# Fitting a nanobody to MOB-like protein phocein

This site on MOB-like protein phocein poses a problem of mixed chemistry: aromatic and aliphatic side chains in loops lie beside helices bearing positive charges. A nanobody has to accommodate both. No binder here was made or tested, and all structures and binding effects are predictions.

Target sequence: MDSTLAVQQYIQQNIRADCSNIDKILEPPEGQDEGVWKYEHLRQFCLELNGLAVKLQSECHPDTCTQMTATEQWIFLCAAHKTPKECPAIDYTRHTLDGAACLLNSNKYFPSRVSIKGSSVAKLGSVCRRIYRIFSHAYFHHRQIFDEYENETFLCHRFTKFVMKYNLMSKDNLIVPILEEEVQNSVSGESEA

Starting nanobody: QVQLVESGGGLVQAGGSLRLSCAASGRTSDIYQMGWFRQAPGKERESVAAIRWISGITHYADSVKGRFTISRDNSKNTVYLQMNSLKPEDTAVYYCAASDAVGGLDSRLYVYWGQGTQVTVSS

The two are predicted to dock like this:
């Protein structure tokens, strides 16, 4: 599959068919260039993360979510400025998704969407780390929005498997317990109150 | 990428002192916090101390408070761990770590890790 448009359509068709079938969605067709595959998946994650960002706007306000955080003690600095800055979480989210889209459309780092240079692989890891913070912020601070979107899309689950499959993030840095969901659900026995 | 190189480990008698150093190189402008972790044989890795790069705010595990001091030299991209009143329980491989975020002692914050330096405290 040599066209980036054809790869994009292939991924989207598999998602529409069954978004919960993550292994099938992440399985490249035979002969597929791995660089193009990673690129198009990351582009698709950014598109779907815009959907989460829209839902976050209803609750994640600059006045009350003044910092981008995951756990209470962690502060993520926004890189969209001349110097790293403590942006409100919703502004961090918008800046990060806009920056990721800009980078992925850049001929400087991705001059051929048929293959990806080795130096650009480090850029993919950095992008993955920064957009992951959107998932972790939503999970720890906007849990109902996160759970509703995740139950509909399996997006965080698919992203987590994607970055693990391609070594784009260390497992230790994947702080949302999405792959432990089955054990956590059975152990918690959470009552519906 | 960021590379971290620890030095200063060795053998010391209980009650003694040792100073660890960790030099950072590469894309060091992305380092906002550095810390020390340790792992004894057969045990899980545990946090020791952390320092925010710009503000200098420090955090310590309860087991080392009052005995260990973390410090930094921004001009050399280096963090230090001064270890005083050492106990056999302090025997471990000590790892330097760095993050492009700020927080406390949670190891899951840290993205860059050194290879470690052995500290052995004999009784």

Numbering is sequential along each chain, without an antibody numbering scheme. Each mutant is compared with the parent sequence, the best design so far.

## The binding loops and the target's basic residues

Problem. Binder Arg52 in CDR2 has no steady target contact, and Gly103 in CDR3 grazes target Gln73. What does R52N/G103A do?

Solution. The mutant ranks far worse. Neither new residue makes a steady contact, although binder Asp106 gains a hydrogen bond to target Trp74. The contacts do not explain the loss, and neither substitution can be blamed alone.

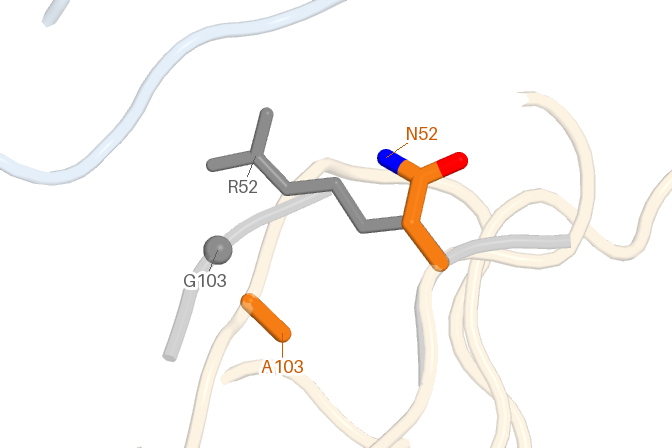
R52N/G103A, with the old binder laid onto the new pose and no target residue close enough to draw; close-ups show old side chains in gray, new ones in orange and target residues in blue. Dashes in these pictures mark polar contacts in a single prediction; only those that persist from model to model count as bonds in the text.

Problem. In CDR3, binder Asp100 forms salt bridges with target Arg129 and Arg133. How does D100N fare?

Solution. Predicted affinity is far lower, and no reliable pose emerges. Asparagine has nearly the shape of aspartate without its charge, so the attraction to the arginines probably anchors the binder.

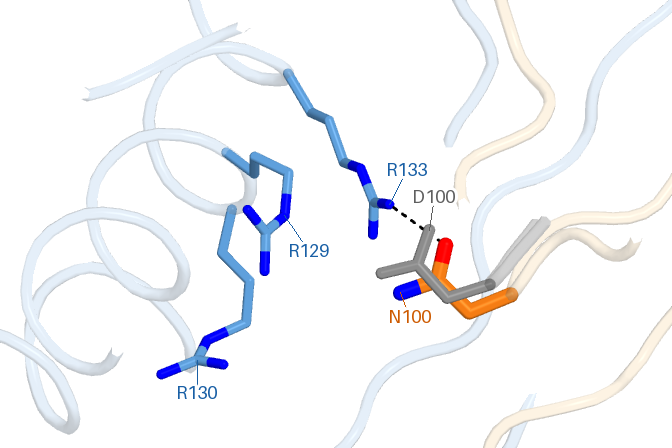
D100N near target Arg129, Arg130 and Arg133.

Problem. Binder Arg27 in CDR1 sits near the like-charged target Lys123, while Tyr110 in CDR3 hydrogen-bonds to target Asn173 through a backbone contact. What follows from R27Y/Y110H?

Solution. The ranking is about unchanged, so the parent stays. Tyr27 makes no steady contact, His110 keeps the hydrogen bond, and binder Arg108 stops packing against target Asp172. The repulsion may be minor, or the effects may cancel.

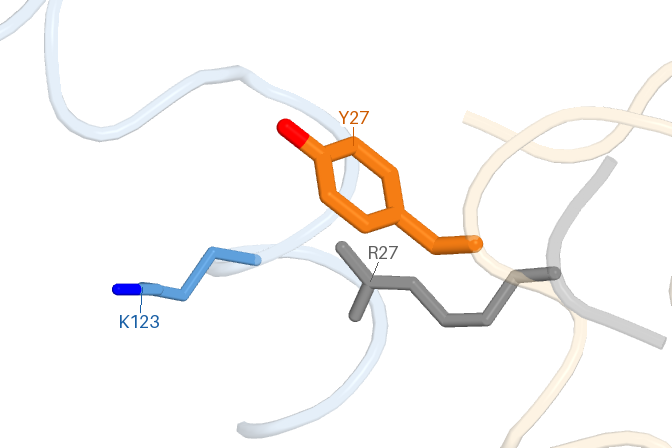
R27Y beside target Lys123.

Problem. Binder Val102 rests against target Ile75, and their backbones hydrogen-bond. What happens in D100N/V102I, which also alters the arginines' salt-bridge partner?

Solution. There is a large predicted loss, with no dependable pose. D100N does the same alone, so this says little about Ile102.

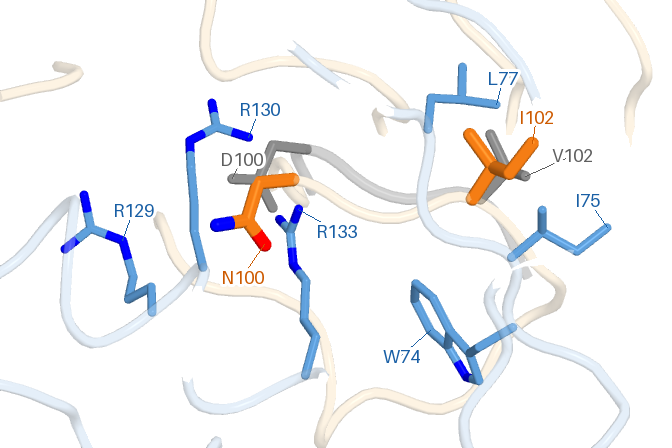
D100N/V102I with target Trp74, Ile75, Leu77, Arg129, Arg130 and Arg133.

## Along the target loop from Gln73 to Leu77

Problem. Binder Gly103 only brushes target Gln73. What is the effect of G103L?

Solution. It ranks far worse and cannot be placed with confidence. Glycine may permit a tight fit or a backbone bend that larger residues cannot, which would also fit the earlier mutant containing Ala103.

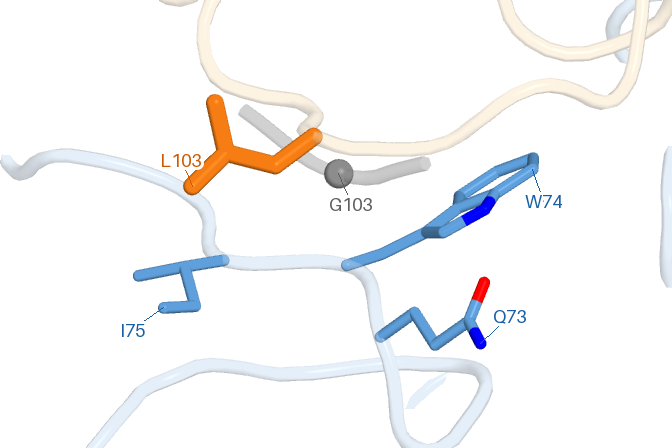
G103L laid onto the earlier pose, near target Gln73, Trp74 and Ile75.

Problem. Binder Asp106 in CDR3 lies against target Trp74. How does D106I compare?

Solution. Predicted affinity is lower. Yet Ile106 packs against target Gln73 and Trp74, binder Val102 reaches target Leu77, and binder Gly104 pairs its backbone with that of Gln73. Added contact evidently need not help; perhaps aspartate's polarity suits this position or supports the loop's shape.

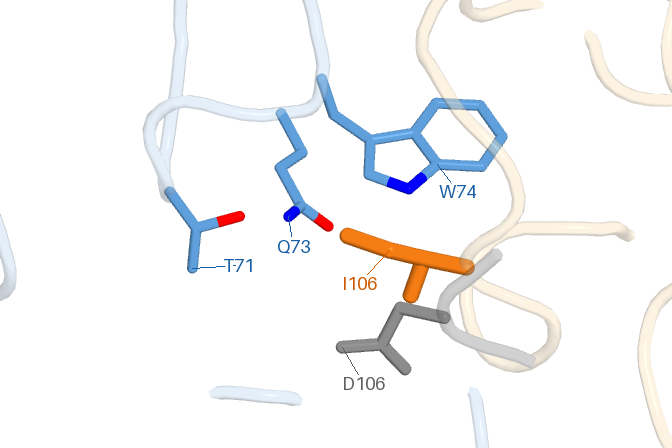
D106I with target Thr71, Gln73 and Trp74.

Problem. Binder Val102 meets target Ile75 through both packing and a backbone hydrogen bond. What does V102Y bring?

Solution. It brings a predicted gain and becomes the parent sequence. Tyr102 keeps both interactions and extends to target Leu77, plausibly covering more hydrophobic surface. Elsewhere, binder Tyr32 and Asp106 gain hydrogen bonds to target Arg130 and Trp74 respectively, and binder Leu109 meets target Phe76, while binder Arg108 leaves target Asp172.

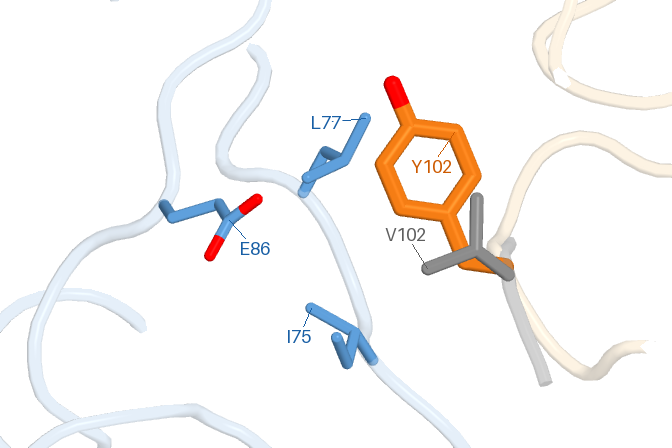
V102Y with target Ile75, Leu77 and Glu86.

Problem. In CDR1, binder Tyr32 packs against target Leu77 and Pro84 and hydrogen-bonds to target Arg130. Binder Ser99 in CDR3 has no steady contact. Where does Y32D/S99A rank?

Solution. It ranks better, and both substitutions are carried forward. Asp32 retains only the Leu77 contact, and Ala99 makes no steady one. Binder Asp100 and Arg108 gain packing against target Arg129 and Asp172 respectively, while binder Leu109 leaves target Phe76. Negative charge may suit the basic surroundings, though Asp32 forms no salt bridge, or alanine may settle CDR3. Their contributions cannot be separated.

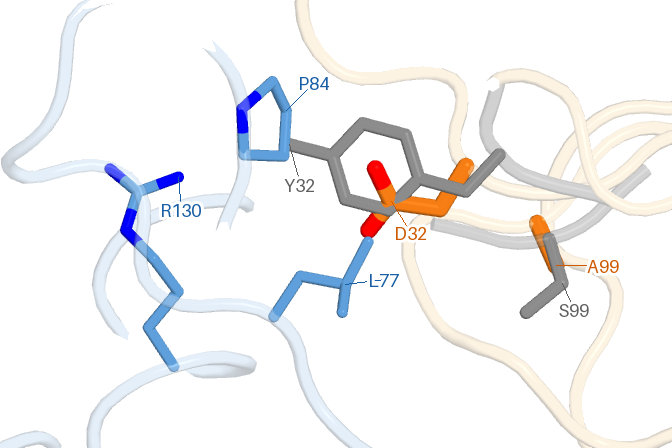
Y32D/S99A with target Leu77, Pro84 and Arg130.

## Around target Trp74, Arg129 and Asn173

Problem. Binder Val111 in CDR3 lightly touches target Arg129 and Asn173. What comes of V111H?

Solution. The result is a predicted loss, even though His111 packs against Arg129 and hydrogen-bonds to it. The contacts do not account for this; possibly the ring disturbs an arginine that also serves binder Asp100.

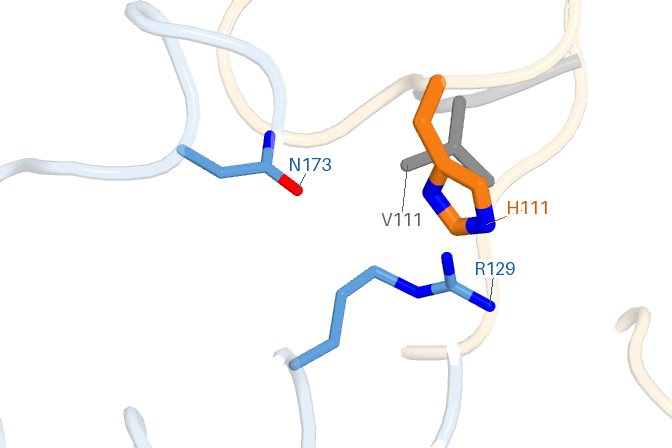
V111H with target Arg129 and Asn173.

Problem. Binder Arg108 in CDR3 packs against target Trp74 and Asp172 and makes a backbone hydrogen bond to target Asn173. How does R108P behave?

Solution. It ranks far worse, and its pose is uncertain. Proline lacks arginine's reach and charge, restricts the backbone and has no amide hydrogen to donate. Any of these could undo the fit.

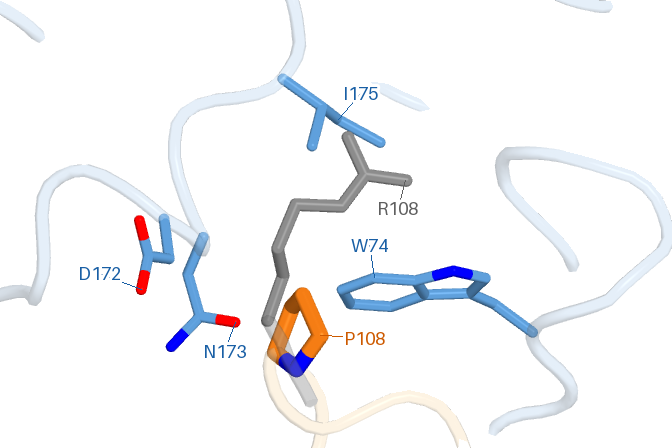
R108P with target Trp74, Asp172, Asn173 and Ile175.

Problem. Binder Tyr102 covers target Ile75 and Leu77 and pairs with Ile75's backbone, while binder Leu109 in CDR3 leans on target Trp74. What does Y102F/L109F do?

Solution. Predicted affinity is much lower. Both phenylalanines keep the old contacts, and binder Arg108 adds target Ile175, so the contacts offer no explanation. The missing hydroxyl at 102 or the added bulk at 109 could be responsible.

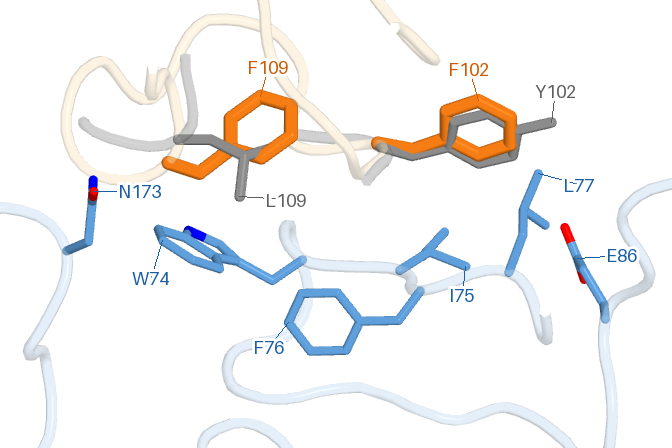
Y102F/L109F with target Trp74, Ile75, Phe76, Leu77, Glu86 and Asn173.

Problem. With binder Tyr102 still against target Ile75 and Leu77, what is the effect of Y102I alone?

Solution. The two rank about level, and tyrosine stays. Ile102 preserves the backbone bond and the packing against both residues, so neither ring nor hydroxyl seems essential. This casts suspicion on Phe109 in the previous mutant, without proving it responsible.

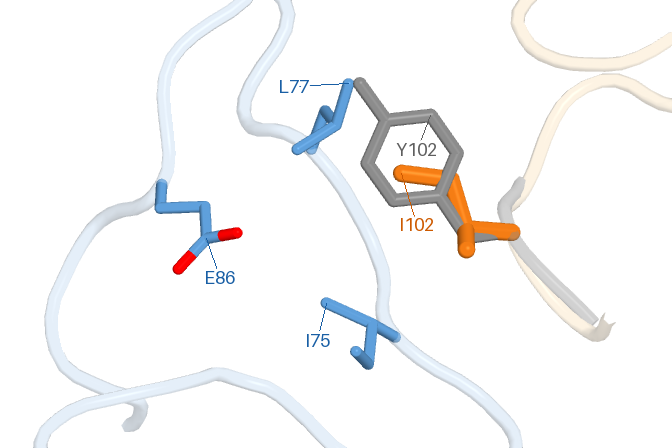
Y102I with target Ile75, Leu77 and Glu86.

Problem. Binder Leu109 packs against target Trp74. How does the isomeric substitution L109I fare?

Solution. Predicted affinity is higher, making this the new parent sequence. Ile109 has the same partner, so the contacts leave the gain unexplained. Branching nearer the backbone may fit the tryptophan better or steady the loop.

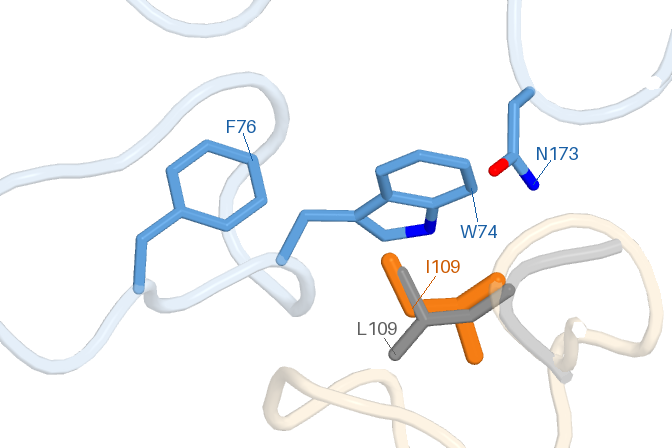
L109I with target Trp74, Phe76 and Asn173.

Problem. Next to Ile109, binder Arg108 still contacts target Trp74, Asp172 and Asn173. What does R108P do in this setting?

Solution. A large predicted loss follows, again without a trustworthy pose. The difficulty seems to lie in replacing arginine with proline, whichever isomer is next door.

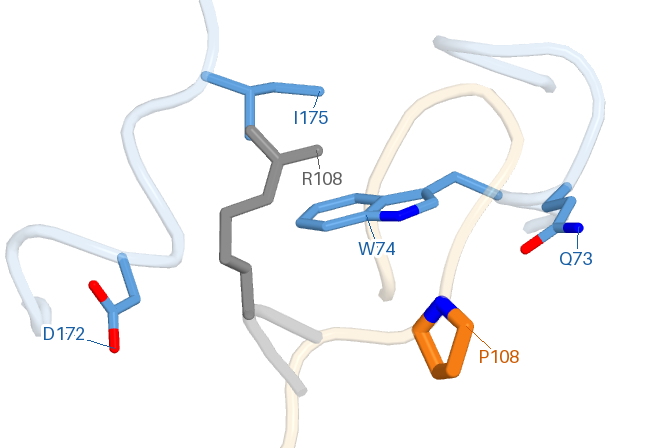
R108P laid onto the earlier pose, with target Gln73, Trp74, Asp172 and Ile175.

## Across CDR3

Problem. Binder Leu105 makes only glancing contact with target Gln73. What follows from L105N?

Solution. Predicted affinity is essentially unchanged, and leucine is kept. Asn105 gains a backbone hydrogen bond to Gln73, which may merely replace one with water. The position appears to tolerate either polarity.

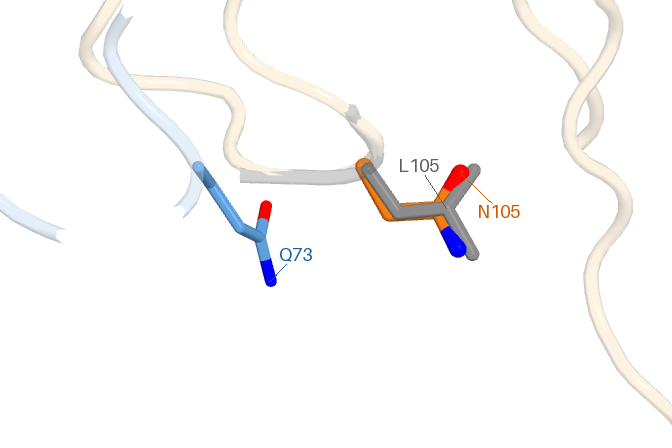
L105N beside target Gln73.

Problem. Binder Asp100 now has packing against target Arg129 and a backbone hydrogen bond to target Arg133, besides salt bridges to both. How does D100N rank here?

Solution. It ranks far worse. Asn100 keeps the backbone bond and adds another hydrogen bond to Arg133, but the salt bridges and the Arg129 packing are gone. Neutral hydrogen bonding apparently cannot replace the charge.

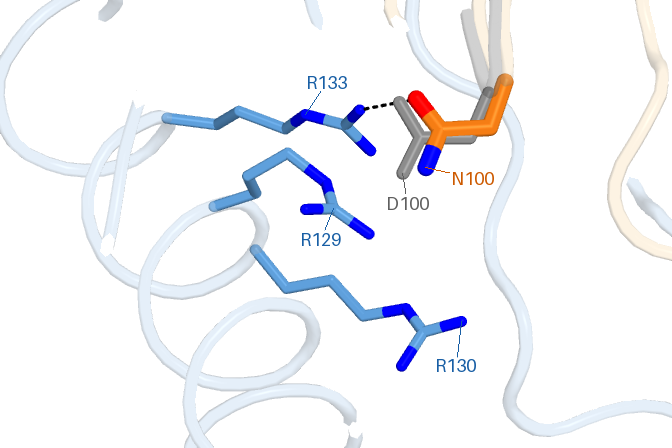
D100N with target Arg129, Arg130 and Arg133.

Problem. Binder Arg108 spans target Trp74 and Asp172, with a backbone hydrogen bond to target Asn173. What does R108Y yield?

Solution. The predicted loss is large. The binder shifts, leaving Tyr108 without steady contact; binder Tyr112 loses its hydrogen bond to target Arg129, and binder Arg27 moves away from target Lys123. Tyrosine keeps the amide hydrogen that proline lacks, so arginine's long, flexible, charged side chain probably matters in itself.

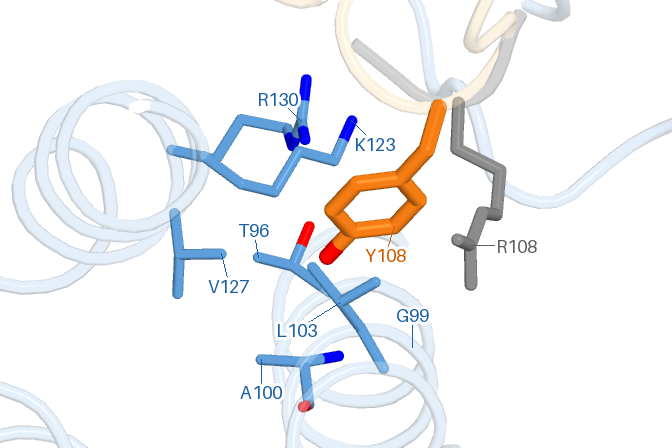
R108Y, with the old binder laid onto the new pose, and target Thr96, Gly99, Ala100, Leu103, Lys123, Val127 and Arg130.

## What this target wants

The best design carries Y32D/S99A/V102Y/L109I. It ranks far better than the starting nanobody, and its interface is predicted with confidence.

Final sequence: QVQLVESGGGLVQAGGSLRLSCAASGRTSDIDQMGWFRQAPGKERESVAAIRWISGITHYADSVKGRFTISRDNSKNTVYLQMNSLKPEDTAVYYCAAADAYGGLDSRIYVYWGQGTQVTVSS

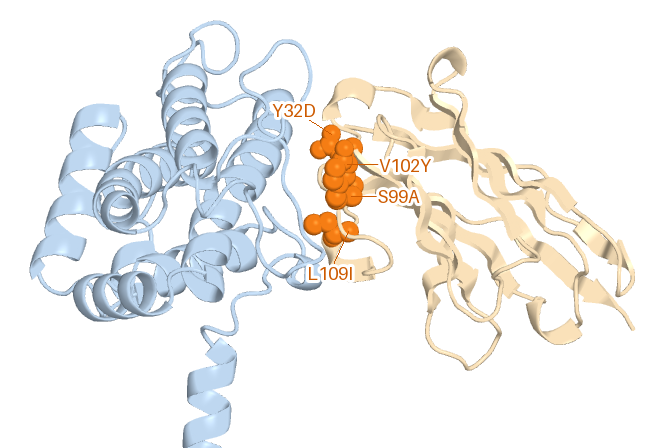
The final complex, with the target in pale blue, the binder in pale orange and side chains that differ from the start as orange spheres.

The predictions favor an interface carried mainly by CDR3. Binder position 100 needs a negative charge, aspartate here, facing target Arg129 and Arg133. Position 108 favors arginine against target Trp74 and Asp172. Position 102 suits tyrosine or isoleucine, reaching target Leu77 while pairing with the backbone of target Ile75. Against target Trp74, isoleucine is preferred at binder position 109 and aspartate at 106. Binder Asp32 and Ala99 are favored as a pair.

The predictions argue against neutralizing binder Asp100, placing proline or tyrosine at 108, enlarging Gly103, and using isoleucine at 106 or histidine at 111. Phenylalanine at 109 is suspect. Extra contacts alone are a poor guide here, since mutants can gain them and still rank worse.